# A helical minibinder on the surface of elongation factor 1-alpha

The surface covered by this minibinder was a patch of strands and loops, rich in phenylalanine, leucine and isoleucine and bordered by positively charged side chains. It belonged to elongation factor 1-alpha from an uncultured archaeon.

Target sequence: MREKLLSEQSFRKAEGKTEIVIDACFPVKGVGTVALGIVQQGKVAVHQKLEFIPSGVSAEVKSIQVQDVDVKEADVGSRVGLNLKNVEAENVGKGDFAVEEKWESSTKIEASLSLTKFYKGDITQIQFFVLWGLKFVASKTKKTASGTYEIEFSAPLPVRNGETVQLFLAEAMPRIIGSAKIVKTLL

Starting binder, 89 residues: GAEEEFLALFSKRQRRRLRRAMRALKEESSDESVEKELERMLARAYEAYKNGSKEEAIFEMANQLAEEAMENRAYVGLLRVMLRIMEEQ

Structure prediction before any mutation:
């Protein structure tokens, strides 16, 4: 079971909080919402409540299938079919993480920036927007002493180290100014 | 039309992802005006190619999609595909 640690995602541990990568979600007539995924960390159990990131919805596990067999729980590495209640299939995104506990939200991060050649302004002098889930979140930044950037969001976001977010302007050209790779969350 | 012209700029894999995302956008909206708007966006992006480069075409298309996505979340999926293509450049 633990011997399949060959990629960064495969390093997610059997012990730990539930994390499942969703690769499909669809309605099934007479059954409800079904999500297919792979348990990346911890385990999933019937009746467990899951949060979906970045989609932002919540659901409860009604039943679990592994290889078409009903089970009460499934461990890391399992390919699962989850029957979900309290959610509509169109509100769950392909590639979402279904998690036991939302990642801790942050209002401030340290990041490295990659700005497009088409953006000519000074990003430290403006308000810009970060796309997270389906929302554009107002943000500001300043340069640190080490040459990275400190980005402050107008609302807490459940981002993690190593994640890349895209940066936008609402009312000016260009709309797309670049991306930020999160070095670490600060607040 | 404009869709065929724009898509011709990309690899077979990129074209499949773009077509899938465009189809999803049209289906989610169910509004004929979205099809007209998308055709206009594609045409404008292709003009940026003709007047400049593939990179400029990609950027123009992504910019148009970003503008729409700020008001209509249905565009977010196609925007993400274009952003991925832009990153791959």
């Amino acid at each position: 079971m633990r011997e399949k640690l060959l990629s960064e995602q495969s390093f997610r541990k059997a012990e730990g909080k539930t994390e499942i990568v969703i690769d499909a979600c669809f309605p099934v007539k007479g059954v409800g919402t079904v999500a297919l995924g792979i348990v990346q960390q911890g385990k999933v159990a019937v009746h467990q409540k899951l949060e979906f990131i970045p989609s932002g919805v919540s659901a409860e596990v009604k039943s679990i299938q592994v290889q078409d067999v009903d089970v009460k729980e499934a461990d890391v590495g399992s390919r699962v079919g989850l029957n979900l209640k309290n959610v509509e299939a169109e509100n769950v995104g392909k590639g979402d993480f279904a998690v036991e506990e939302k990642w801790e939200s942050s209002t401030k991060i340290e990041a490295s920036l990659s700005l497009t050649k088409f953006y000519k302004g000074d990003i430290t002098q403006i308000q810009f927007f970060v796309l997270w889930g389906l929302k554009f979140v107002a943000s500001k930044t300043k340069k640190t002493a080490s040459g990275t950037y400190e980005i402050e969001f107008s609302a807490p976001l459940p981002v993690r180290n190593g994640e890349t977010v895209q940066l936008f302007l609402a009312e000016a050209m260009p709309r797309i100014i670049g991306s930020a790779k999160i070095v670490k969350t600060l607040l | 039309g404009a869709e065929e012209e724009f898509l011709a700029l990309f690899s077979k894999r990129q074209r499949r992802r773009l077509r899938r995302a465009m189809r999803a956008l049209k289906e989610e909206s169910s509004d004929e005006s979205v099809e007209k708007e998308l055709e206009r966006m594609l045409a404008r992006a292709y003009e940026a190619y003709k007047n400049g480069s593939k990179e400029e075409a990609i950027f123009e298309m992504a910019n148009q999609l970003a503008e729409e996505a700020m008001e209509n979340r249905a565009y977010v999926g196609l925007l993400r595909v274009m952003l991925r293509i832009m990153e791959e450049q």

All the effects described here were judged at the interface of computer-predicted structures, and neither structures nor outcomes were measured.

At the start, binder helix 4 ran from target Lys117 and Phe118, past the loop bearing Pro174, Arg175 and Ile176, to Phe136 and Phe168. Helix 5 lay alongside it, reaching target Leu131, Leu134 and Gln166. Every replacement was made in the binder, and each mutant was compared with the reference, the best design up to that point.

## The face formed by helices 4 and 5

Phe59Leu/Leu79Thr ranked far worse than the starting design. Binder Phe59 had rested among target Thr116, Phe118, Pro174 and Ile176, while binder Leu79 had met target Phe168. The mutant could not be placed reliably, so its contacts were unknown. Removing an aromatic ring and introducing a small polar residue probably cost hydrophobic packing, though neither replacement could be blamed alone.

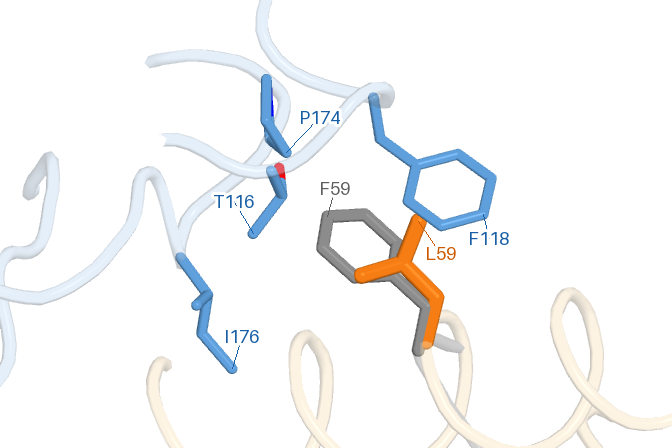
Phe59Leu laid onto the earlier pose, with the old side chain gray, the new one orange, and target Thr116, Phe118, Pro174 and Ile176 blue. Each close-up shows one of several predicted models, with close polar atoms joined by dashes; the discussion ignores those that don't recur across predictions.

With Ala62Leu/Arg73Val, predicted binding was weaker. The leucine pressed against target Ile176, which alanine had only grazed, but the valine nearly lost arginine's contact with target Leu134. The binder also shifted, and its Phe59 left target Thr116 and Pro174. New contacts from binder Met70 to target Phe129 and Pro174 apparently did not compensate.

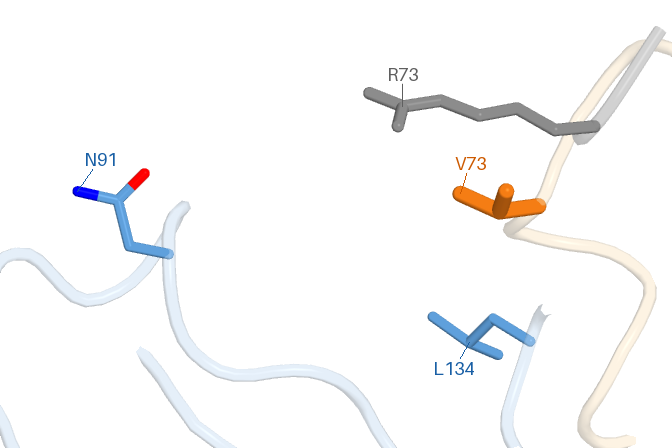
Arg73Val beside target Asn91 and Leu134.

Predicted affinity decreased sharply for Glu56Lys/Ala66Lys. In helix 4, Glu56 had leaned on target Phe118, and Ala66 had fitted against target Phe168 and Ile176. No dependable pose emerged for the mutant. A long, charged lysine plausibly did not suit alanine's hydrophobic niche, although the charge reversal at position 56 may also have mattered.

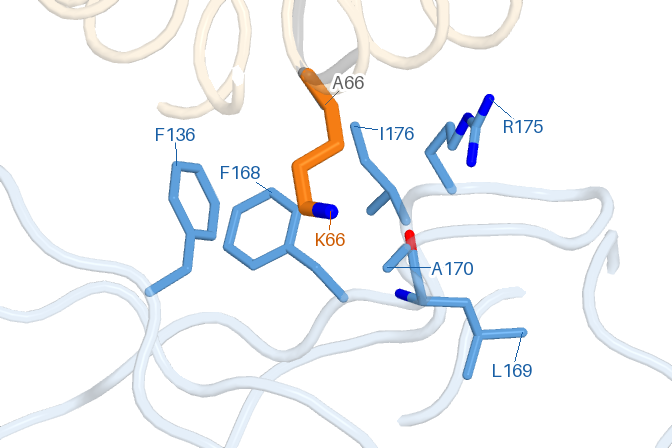
Ala66Lys laid onto the earlier pose, near target Phe136, Phe168, Arg175 and Ile176.

Glu67Arg/Met70Gly was predicted to bind much more weakly. Binder Glu67 had formed a salt bridge with target Arg175, whereas the arginine lay against target Met173 and Pro174. Binder Met70 had nestled among target Phe136, Phe168, Leu169 and Ala170, but glycine, which has no side chain, scarcely reached Phe136. The binder moved, and its Asn63 lost a hydrogen bond to the backbone of target Arg175. The emptied hydrophobic site was a likely contributor.

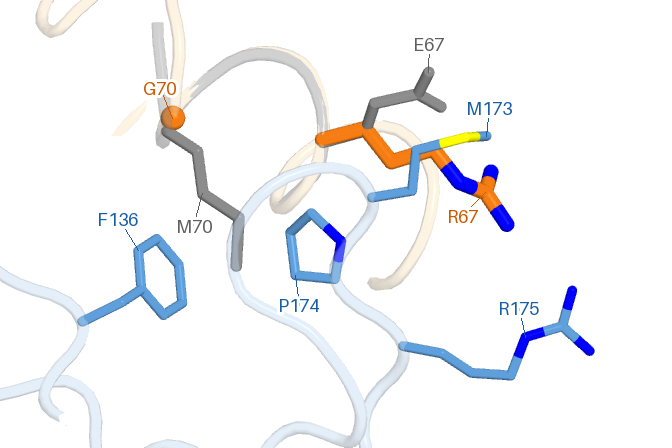
Glu67Arg/Met70Gly with target Phe136, Met173, Pro174 and Arg175, the old binder laid onto the new pose.

Glu71Lys/Arg73Asp ranked better and replaced the starting design as the reference. Position 71 made no lasting target contact in either form, and position 73 touched target Leu134 in both. The gains appeared elsewhere: binder Glu28 formed a salt bridge with target Lys94, and binder Val76 and Leu83 reached target Leu131 and Phe168, respectively. Rearranging the charges may have helped helix 5 settle, but the local contacts did not explain the result.

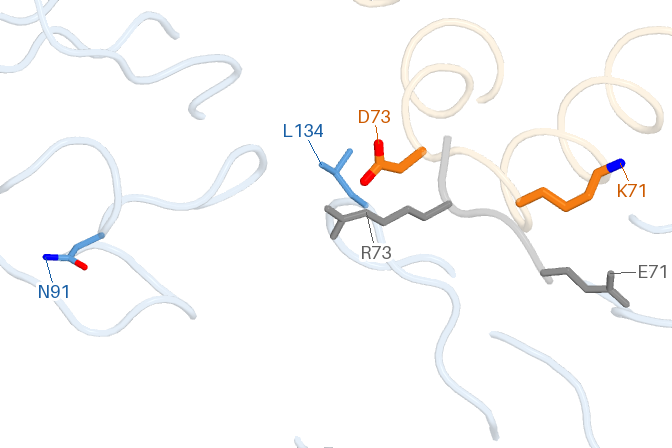
Glu71Lys/Arg73Asp shown with target Asn91 and Leu134.

## Helix 2 and the edges of the interface

Arg17Ala/Ala24Asn, both in helix 2, left predicted affinity about the same. Neither original residue had engaged the target steadily. The new alanine did not either, and the asparagine merely brushed target Ile38, so little was gained or lost.

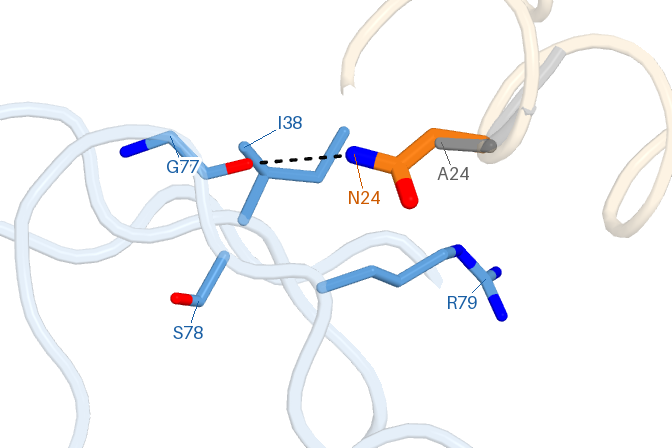
Ala24Asn near target Ile38, Gly77, Ser78 and Arg79, the old binder laid onto the new pose.

Ser11Thr/Glu67Gly ranked level with the reference. Binder position 11, in a loop, stayed out of the interface, while glycine at 67 gave up the salt bridge to target Arg175. That bridge therefore seemed dispensable, as ion pairs exposed to water often are. In hindsight, the large decline with Glu67Arg/Met70Gly more likely came from losing methionine or adding arginine than from losing glutamate.

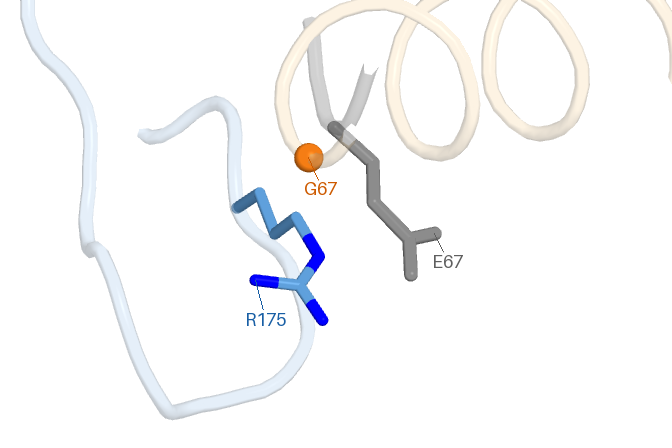
Glu67Gly beside target Arg175.

For Arg13Glu/Met86Leu, predicted binding was essentially unchanged. The glutamate in helix 2 came just within reach of target Arg12, and the leucine in helix 5 lost methionine's faint contact with target Ile176. As the pose shifted, binder Glu87 gained a hydrogen bond to target Gln166, while binder Met70 traded target Leu169 for Arg175. Such changes may have offset one another.

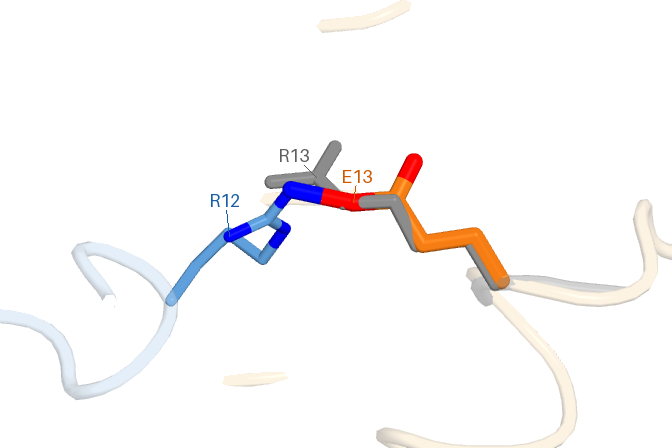
Arg13Glu near target Arg12, the old binder laid onto the new pose.

Arg13Glu/Glu28Ile also ranked about the same, leaving the reference in place. This time binder Glu13 found no steady partner. The isoleucine exchanged the salt bridge to target Lys94 for packing against target Asp23 and Arg79, and a shift brought binder Arg20 onto target Gly77. The trade appeared roughly even.

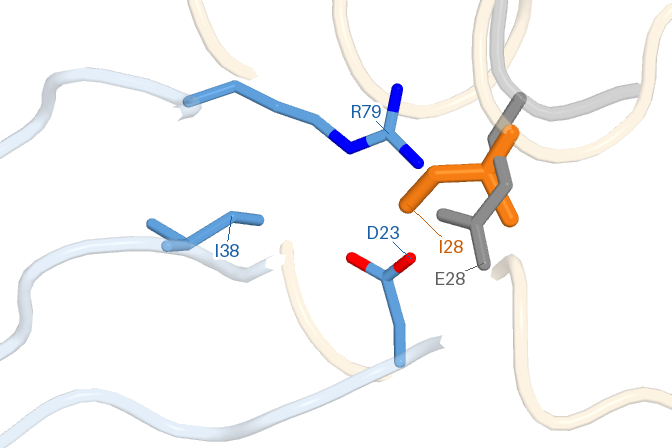
Glu28Ile with target Asp23, Ile38 and Arg79, the old binder laid onto the new pose.

## The target's Arg175 loop and the binder's periphery

Predicted affinity increased with Glu28Ile/Asn63Asp, and both replacements were carried forward. Binder Ile28 again gave up the bridge to target Lys94, now lying against target Asp23, Ile38 and Arg79. In helix 4, Asp63 no longer touched target Met173 but kept asparagine's hydrogen bonds to the backbone of target Arg175 and Ile176. In the shifted pose, binder Arg17 met target Val76, and binder Arg20 touched target Gly77 and formed a salt bridge with target Asp75.

A carboxylate accepts hydrogen bonds well from backbone amides, and its charge may have suited this arginine-bearing loop. Because Glu28Ile had been neutral in its earlier pairing, the gain probably required Asn63Asp, alone or together with the isoleucine.

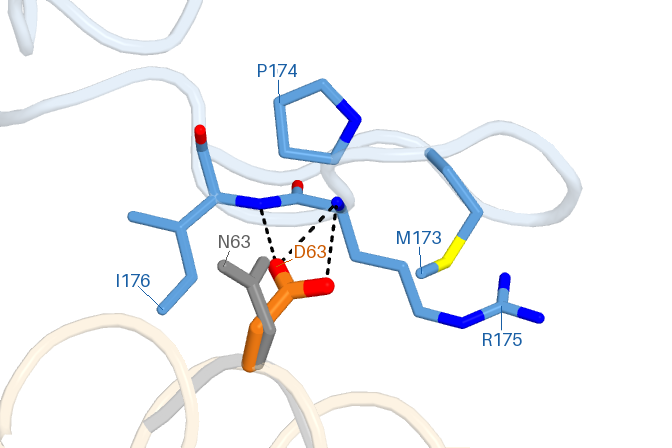
Asn63Asp beside target Met173, Pro174, Arg175 and Ile176, the old binder laid onto the new pose.

Glu5Leu/Met61Phe made no appreciable difference to predicted binding. These positions, in helices 1 and 4, had no stable contact with the target before or after. Binder Asp63 gained some packing against target Ile176, but the reference stood.

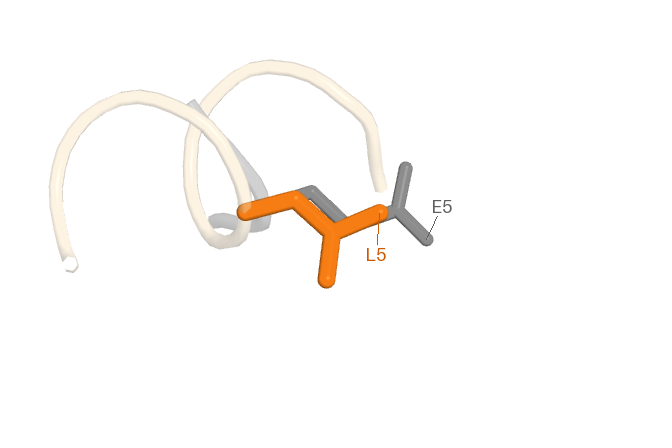
Glu5Leu, with no target residue close enough to be drawn.

## Around target Phe168

Leu83Ala/Met86Glu ranked far worse. From helix 5, Leu83 had spanned target Gln166, Phe168 and Ile176, of which alanine reached only Gln166. The glutamate lost methionine's light contacts with target Thr116 and Ile176, and binder Glu55 and Arg80 came away from target Phe118 and Phe97, respectively. Uncovering hydrophobic surface probably contributed, as might the new charge.

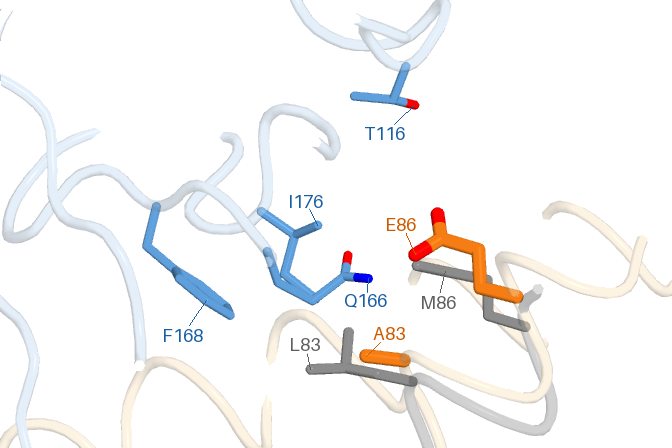
Leu83Ala/Met86Glu with target Thr116, Gln166, Phe168 and Ile176.

Arg23Gly/Leu83Asn was predicted to bind more weakly. Asparagine is close to leucine in size but polar, and like alanine it retained only target Gln166. This again suggested that position 83 needed a sizeable nonpolar side chain. However, the glycine also removed a contact with target Gln67 and may have loosened helix 2.

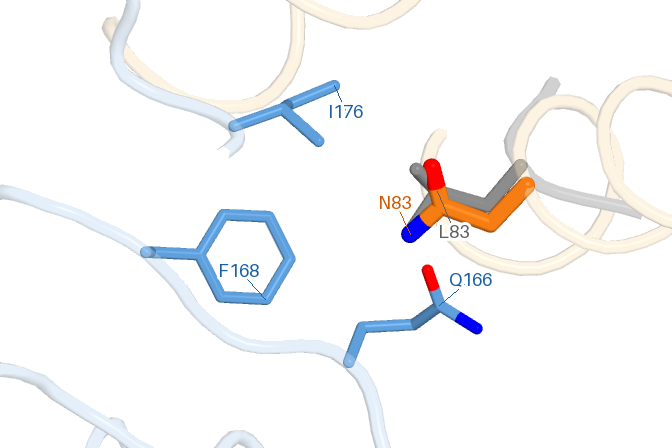
Leu83Asn beside target Gln166, Phe168 and Ile176.

With Ile28Val/Ala66Leu, predicted binding was far weaker. The shorter valine kept target Arg79 but lost Asp23 and Ile38. Where binder Ala66 had rested on target Phe168, leucine also touched target Phe136, Pro174 and Arg175. Meanwhile, binder Phe59 lost its packing against target Pro174, as did binder Glu55 against target Lys117. The added bulk may have wedged part of helix 4 away, which would fit the earlier lysine mutant too, though neither isolated position 66.

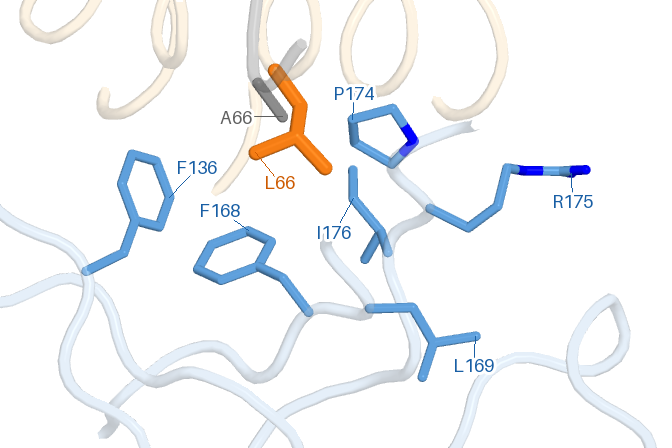
Ala66Leu among target Phe136, Phe168, Leu169, Pro174, Arg175 and Ile176.

Predicted affinity decreased for Arg23Asn/Met70Ile. The asparagine hardly reached target Gln67, on which arginine had rested. The isoleucine touched target Phe129 and Phe136 but lost Phe168, Leu169 and Ala170, and the salt bridge from binder Glu67 to target Arg175 disappeared. Methionine's long, flexible chain seemed to fill this site in a way that neither branched isoleucine nor glycine could.

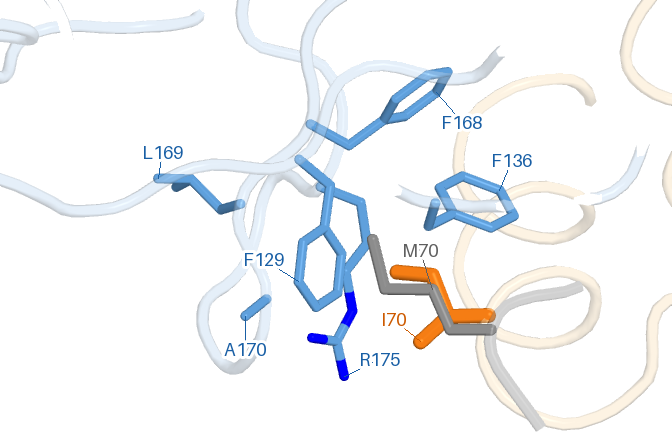
Met70Ile with target Phe129, Phe136, Phe168, Leu169, Ala170 and Arg175.

## The interface as a whole

The best design carried Glu28Ile/Asn63Asp/Glu71Lys/Arg73Asp and ranked far better than the start. Its confidently predicted interface included salt bridges from binder Asp73 to target Lys94 and from binder Arg17 to target Glu15.

Final binder: GAEEEFLALFSKRQRRRLRRAMRALKEISSDESVEKELERMLARAYEAYKNGSKEEAIFEMADQLAEEAMKNDAYVGLLRVMLRIMEEQ

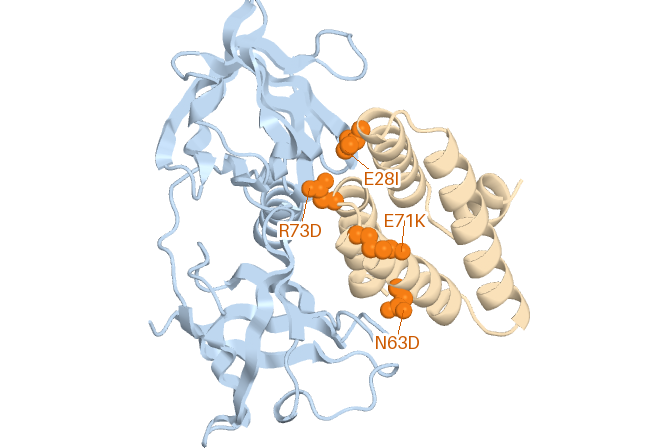
The whole final complex, with the target pale blue, the binder pale orange, and side chains that differ from the start as orange spheres.

Because replacements came in pairs, the preferences of single positions remained inferences. The predictions favored a hydrophobic center on the binder: aromatic Phe59 against target Phe118 and Pro174, with flexible Met70, small Ala66, and nonpolar Leu79 and Leu83 gathered around target Phe168.

Around that center, they favored a binder combining Asp63 at the backbone of the target's Arg175 loop, Asp73 near target Lys94, and Ile28 against target Ile38. The salt bridge from binder Glu67 appeared optional, and most changes outside the interface made little difference. The changes to avoid, by these predictions, were shorter or more polar side chains at binder positions 59, 70, 79 and 83, and added bulk or charge at position 66.